# Design review: a minibinder for ribosome recycling factor

The target is ribosome recycling factor from unclassified Enterobacteriaceae.

Target sequence: MLENVVTENKKLMLNVYNSFKKKINKIFVGRTSTKILDDILINCYGTNISLNKVSHIILIDFNTIKINLFDISLINIVKNSIIKSNLNLTVYILNNDIIINLPQINEKRRKELIKNVRCESENGRILIRKIRRESNLKIKTMHKNKIISIDIKNKMEEDVQDETDIYIRKINIKLIKKEKELLLI

Starting binder: RREFIRSLSDYDAEEMFDALAEEYKRIKDQNGKDEADKYIFGVLKEIAGDDDDFTDEDLEAIVKQLR

Structure prediction before any mutation:
């Protein structure tokens, strides 16, 4: 019911940061991660079900994932869904399990991934600063309309700036972490 | 420490890494490697806050990279 500018600013900035985190976490790093499969939906039993709810997903090698299905009758549906995900994965069936090989990263691909991570980080910082500007405009309008005192305006602007600084630093640290991971492969 | 952390918000990630590396070297030269490791880990921990996306292992890896 009651929403003030500072509370809405925090919510908006958190949403930007969470969206940024999701984009960065999808980028493959040297060790194979089953997280690349988290978004895959299997159309079975009349509905779309997450892959991890119909299978055990096991990392068996640095670039190899094994998927053991609870219901083997789904094996072709699951295989086709993974292929359709367009993740540049090698998928085949071995002993009623689905085997996924991830491509090796060469120097050109690594540089492309680093560029993409940097681009997403810059977009994230731009959005955080845009939210700050919009929040500060609302605060200034509230003071101009005599809804808040000058002391409250200054405190609210300080709170918006503090929140901005938190997410800028978090985005930067996430980028540093991801670039390090990409350079190690 | 708080003043150093506040200054980091003006930087992009490369500038922030360089600033952390410079501060690491300053503390190492004054107080030794163990104190520099502890100080920078504390800085990174404060920046990460309660975000569970950053484990202590992740932060230690960044400290190691600054050496």
């Amino acid at each position: 019911m009651l929403e003030n500018v500072v509370t809405e600013n925090k919510k908006l900035m958190l949403n930007v940061y969470n969206s940024f985190k999701k984009k960065i976490n999808k980028i493959f790093v040297g060790r194979t991660s089953t997280k690349i499969l988290d978004d895959i939906l299997i159309n079975c039993y009349g509905t779309n079900i997450s892959l991890n709810k119909v299978s055990h997903i096991i990392l068996i090698d640095f670039n190899t994932i094994k998927i053991n299905l609870f219901d083997i009758s789904l094996i072709n549906i699951v295989k086709n869904s993974i292929i359709k995900s367009n993740l540049n994965l090698t998928v085949y069936i071995l002993n009623n399990d689905i085997i996924i090989n991830l491509p090796q990263i060469n120097e050109k691909r690594r540089k492309e991934l680093i560029k993409n991570v940097r681009c997403e980080s810059e977009n994230g910082r731009i959005l955080i600063r845009k939210i700050r500007r919009e929040s500060n405009l609302k605060i200034k309008t509230m003071h101009k309309n005599k809804i808040i005192s000058i002391d409250i305006k200054n405190k609210m602007e300080e709170d918006v700036q503090d929140e901005t600084d938190i997410y800028i630093r978090k985005i930067n640290i996430k980028l540093i972490k991801k670039e390090k991971e990409l350079l190690l492969i | 420490r708080r003043e150093f952390i506040r200054s980091l918000s003006d930087y992009d990630a490369e500038e922030m890494f360089d600033a952390l590396a410079e501060e690491y070297k300053r503390i190492k030269d004054q107080n030794g490697k163990d104190e520099a490791d502890k100080y920078i880990f504390g800085v990174l921990k404060e920046i990460a806050g309660d975000d569970d996306d950053f484990t202590d292992e992740d932060l230690e890896a960044i400290v190691k990279q600054l050496r």

None of these binders has been made or tested, so every structure and binding effect is a computed prediction.

## The helical face

Following L8I, M16A and I62L, the binder is predicted to bind less tightly than the starting design, our initial template. In the template, M16 in helix 2 rests against target N172 and I173, I62 in helix 4 meets target I176, and L8 in helix 1 grazes target R169 and N172. The mutant cannot be placed reliably on the target. Shortening M16 may leave a gap, but the changes cannot be judged separately.

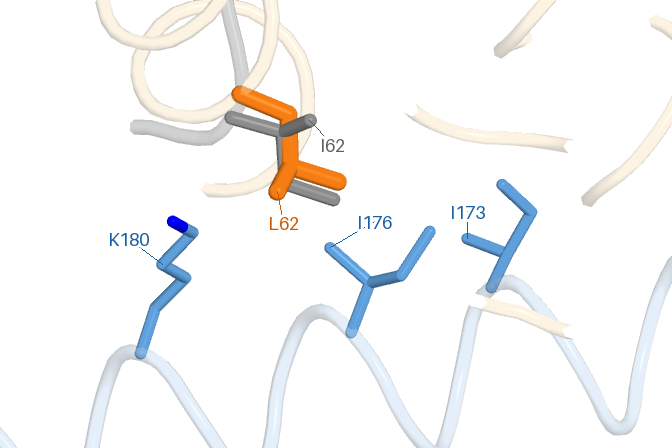
I62L beside target I173, I176 and K180, with the old side chain gray, the new one orange and target residues blue. Throughout, dashed lines are the polar contacts of just the one model drawn; the text goes by what most predictions agree on, which may be fewer bonds.

For the A13L mutant, we'd expect weaker binding than the template's. Binder A13, in helix 2, fits against target N172 and L175, whereas leucine yields no dependable binding arrangement. Its longer, branched side chain probably needs more room than this spot offers.

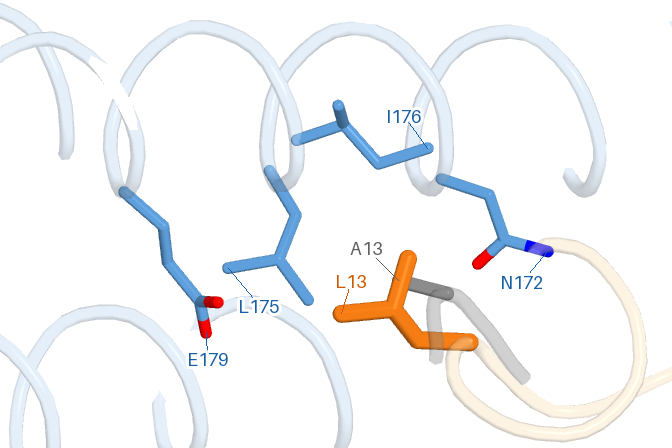
A13L with target N172, L175, I176 and E179.

D18N matches the template in predicted binding. Neither aspartate nor asparagine at this helix 2 position keeps contact with the target, which may be why removing the charge matters little. The template stays unchanged.

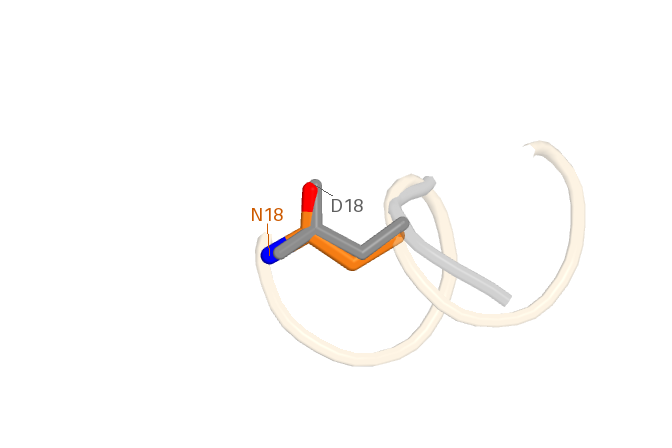
D18N, with no target residue close enough to draw.

## Around target R169 and K21

Following I5V, S9G and A61G, the binder is predicted to bind more tightly, and this mutant becomes the template. Binder V5 keeps isoleucine's packing on target R169 and adds a backbone hydrogen bond to it. In the loop, S9 leaned on target D165 and R169 and hydrogen-bonded to D165; G9 instead bonds to R169 through its backbone. Position 61 in helix 4 only brushes target K180 either way.

Binder A13 also gains a backbone hydrogen bond to target N172, and M16 now reaches target R169. Smaller side chains may let the backbone settle closer, though no single change can be credited.

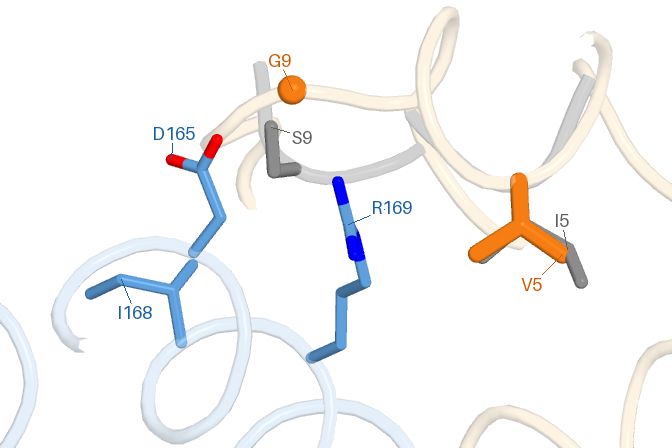
S9G and I5V with target D165, I168 and R169.

For the D51W mutant, we'd expect binding to be weaker than the template's. Binder D51, in the loop between helices 3 and 4, hydrogen-bonds to target Y17 and forms a salt bridge with target K21. With tryptophan, the modelled complex becomes uncertain. The large ring cannot replace the charge pairing and may crowd this polar site.

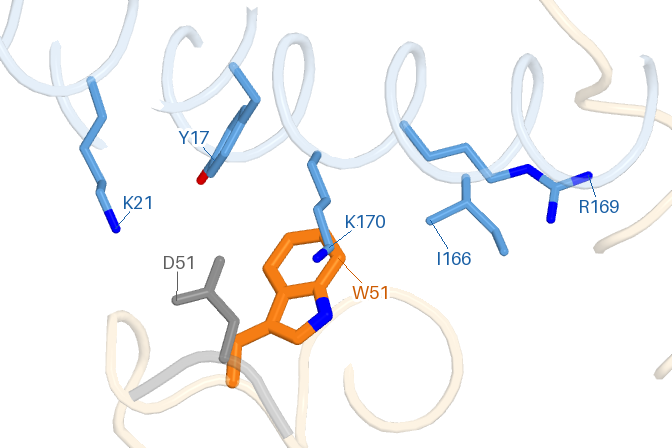
D51W among target Y17, K21, I166, R169 and K170.

The set M16L, I47V and D58M underperforms the template in prediction. Binder M16 and I47, the latter in helix 3, both lie against target R169 and I173, with M16 also touching N172. Binder D58 in helix 4 pairs with target K177, despite the like charge of target E181 nearby. No reliable placement emerges for the mutant. Altered packing, loss of the salt bridge or both could be responsible.

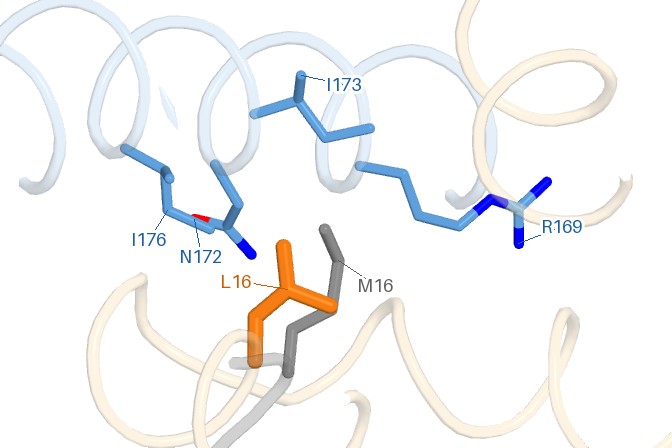
M16L with target R169, N172, I173 and I176.

Following D51T, the binder should bind about as tightly as the template, according to the prediction. Threonine gives up the bonds to target Y17 and K21 and only skims target K170. Binder D53 takes over both partners, releasing its own bonds to target K174 and K177. A small polar residue seems to allow a compensation that tryptophan does not. The template keeps D51.

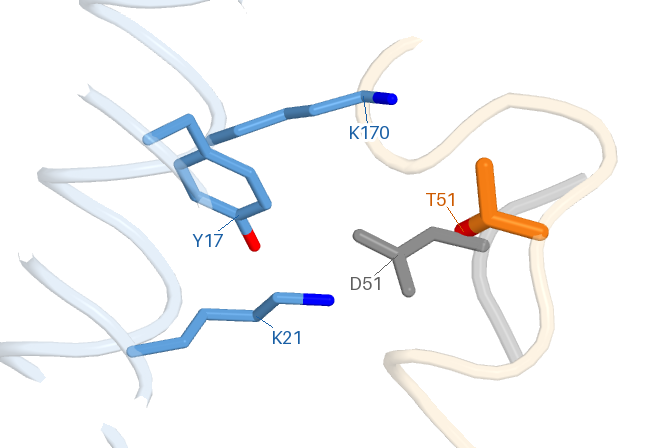
D51T near target Y17, K21 and K170.

## The loop before helix 2 and the central packing

For the Y11M mutant, we'd expect stronger binding, and it becomes the template. Both residues at this loop position hydrogen-bond to target N172 through the backbone. The only new interaction puts binder D12 near the like charge of target E122, so the contacts do not explain the gain.

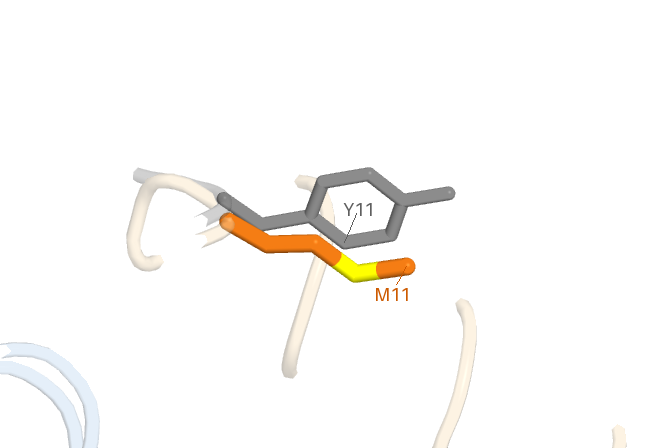
Y11M, with no target residue within drawing range.

I47V on its own falls short of the template in predicted binding. Valine still meets target R169, as isoleucine does, and also touches target I173. Elsewhere, binder V5 and D10 lose their backbone hydrogen bonds to target R169 and R129, respectively, and binder D12 moves away from target E122. Removing a single carbon may shift how the binder sits, at a cost to distant bonds.

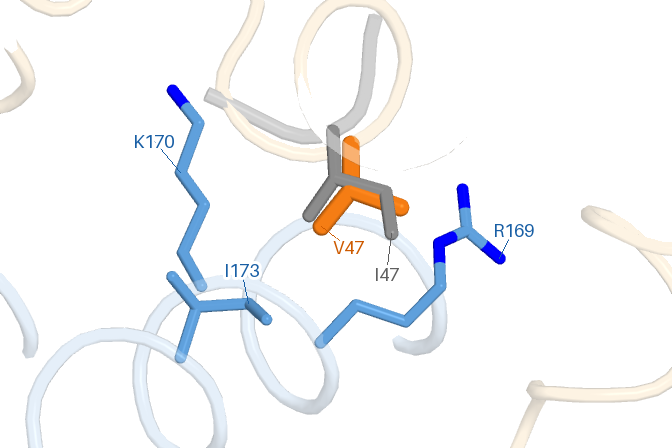
I47V against target R169, K170 and I173.

Following I47L, I62H and Q65E, the binder is predicted to bind far less tightly. The template's I47, I62 and Q65 rest on target R169, I176 and K180, respectively, while the mutant has no trustworthy modelled fit. Leucine branches differently from isoleucine, and histidine brings polarity to a hydrophobic contact. Either might outweigh any attraction between glutamate and K180.

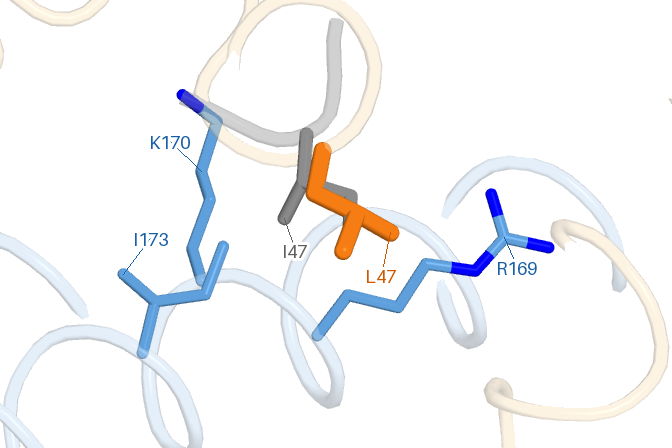
I47L against target R169, K170 and I173.

For the mutant with D12G, K33Q and G61A, we'd expect weaker binding than the template's. Binder D12, though close to target E122, forms salt bridges with target R125 and R129; glycine loses these and merely grazes target N172. Position 33 in helix 3 has no lasting target contact either way, and A61 loses glycine's faint touch on target K180. The missing salt bridges are the likeliest cause, although D12G is not tested alone.

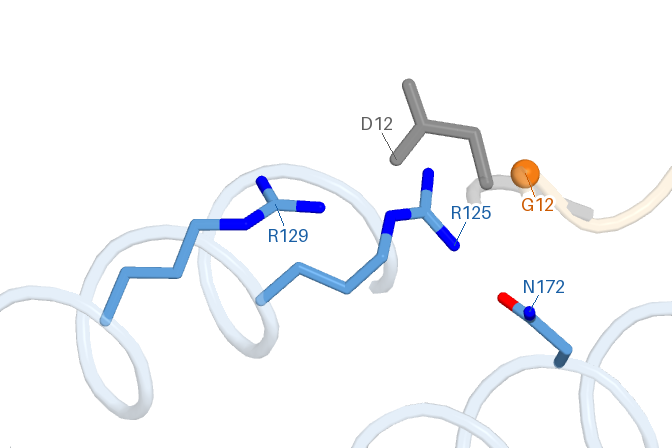
D12G with target R125, R129 and N172.

The set A13P, L20M and Q65L outperforms the template in prediction and replaces it. Binder P13 loses alanine's backbone hydrogen bond to target N172, as expected for a residue with no amide hydrogen. It keeps the packing on target N172 and L175 and extends it to R125, whose salt bridge with binder D12 disappears. Proline's compact ring often suits the start of a helix and may fit where leucine does not.

Binder L65, like glutamine, rests on target K180, whose long carbon chain can suit a nonpolar partner. Position 20 in helix 2 makes no persistent target contact before or after. The gain belongs to the set as a whole.

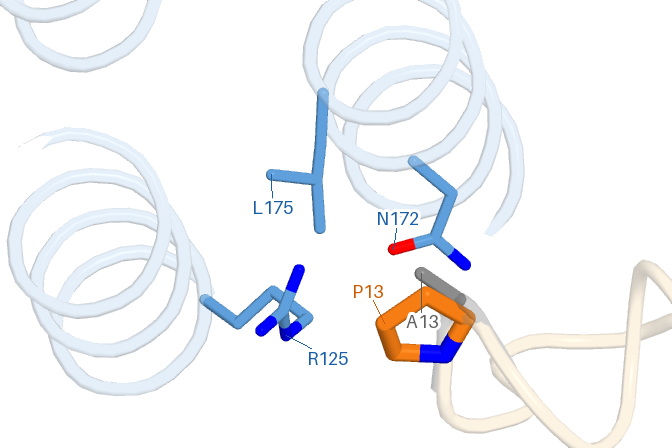
A13P against target R125, N172 and L175.

Following G9R, I47A and F54E, the binder is predicted to bind much less tightly. In the template, G9 bonds to target R169 through its backbone, I47 covers target R169 and I173, and F54 in the loop before helix 4 lies across target I173, K174 and K177. The mutant finds no convincing placement. Plausibly, arginine clashes with target R169 while the other changes strip hydrophobic cover from I173.

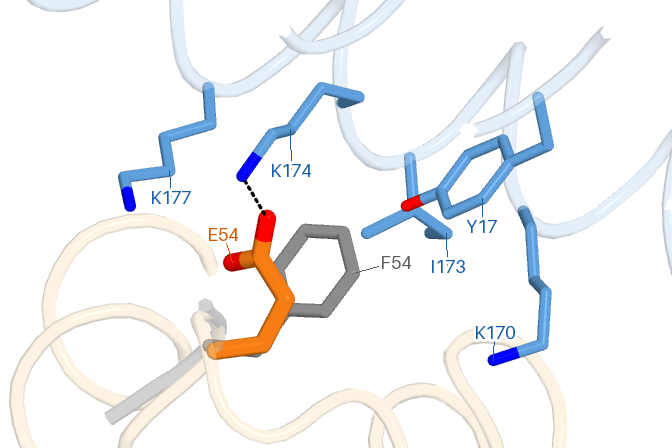
F54E with target Y17, K170, I173, K174 and K177.

## Outside the contact surface

For the mutant with R1P, R2S and E3A, we'd expect stronger binding, and it becomes the template. None of these N-terminal positions holds a target contact before or after. Removing positive charge might help against such a basic surface, but the contacts offer no explanation.

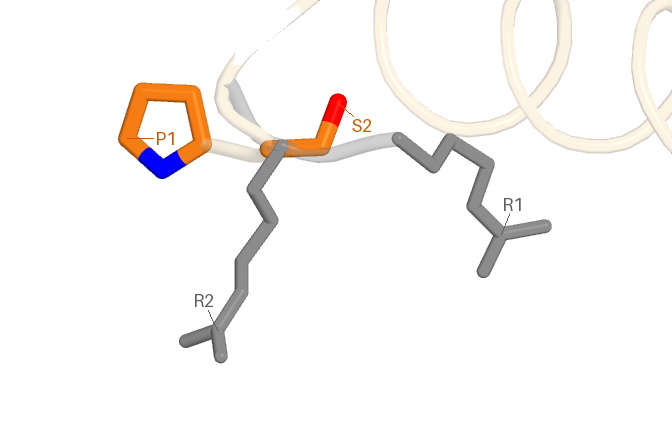
R1P and R2S, with the old binder laid onto the new pose and no target residue close enough to draw.

D18N, applied to this template, matches it in predicted binding and is not kept. Position 18 again stays clear of the target. Binder M16 and L44 lose their packing on target I173, with no clear effect on the outcome.

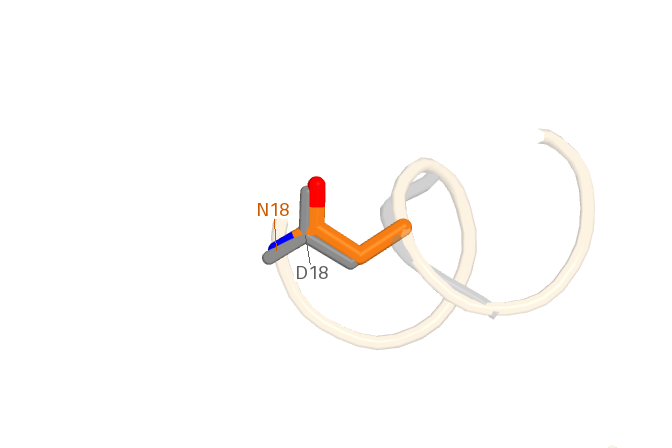
D18N, with no target residue near enough to show.

## What the target wants

The best design carries R1P, R2S, E3A, I5V, S9G, Y11M, A13P, L20M, A61G and Q65L. It is predicted to bind far better than the starting binder, with a confidently modelled interface.

Best design: PSAFVRSLGDMDPEEMFDAMAEEYKRIKDQNGKDEADKYIFGVLKEIAGDDDDFTDEDLEGIVKLLR

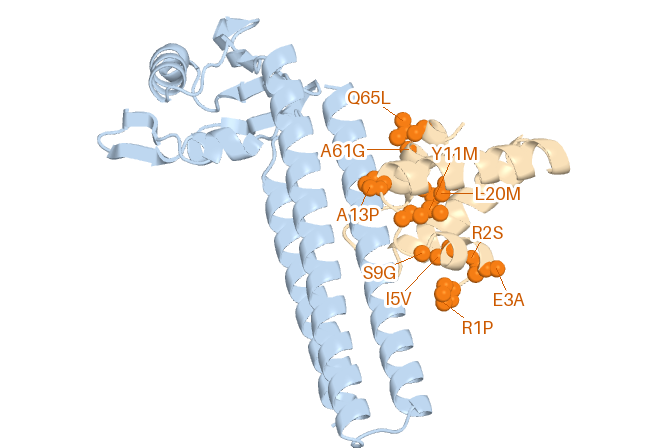
The whole final complex, with the target pale blue, the binder pale orange and side chains that differ from the start as orange spheres.

The predictions favor hydrophobic cover over target I173, I176 and the carbon chains of neighbouring arginine and lysines, supplied by binder M16, F17, L44, I47, F54, I62 and L65. Isoleucine is preferred to valine at 47. They also favor compact residues at binder positions 5, 9 and 13, and methionine over tyrosine at 11, in a stretch whose backbone hydrogen-bonds to target R169 and N172.

Around this core, the favored design pairs acids with target bases: binder D10 with R132, D12 with R129, D51 with K21, D53 with K174 and D58 with K177. Threonine is tolerated at 51, where D53 can step in.

The predictions argue against bulky side chains at binder positions 13 and 51 and against shortening I47. With less certainty, because these changes come in groups, they also disfavor removing the acids at 12 and 58, replacing M16, placing arginine at 9, or making 54 and 62 polar.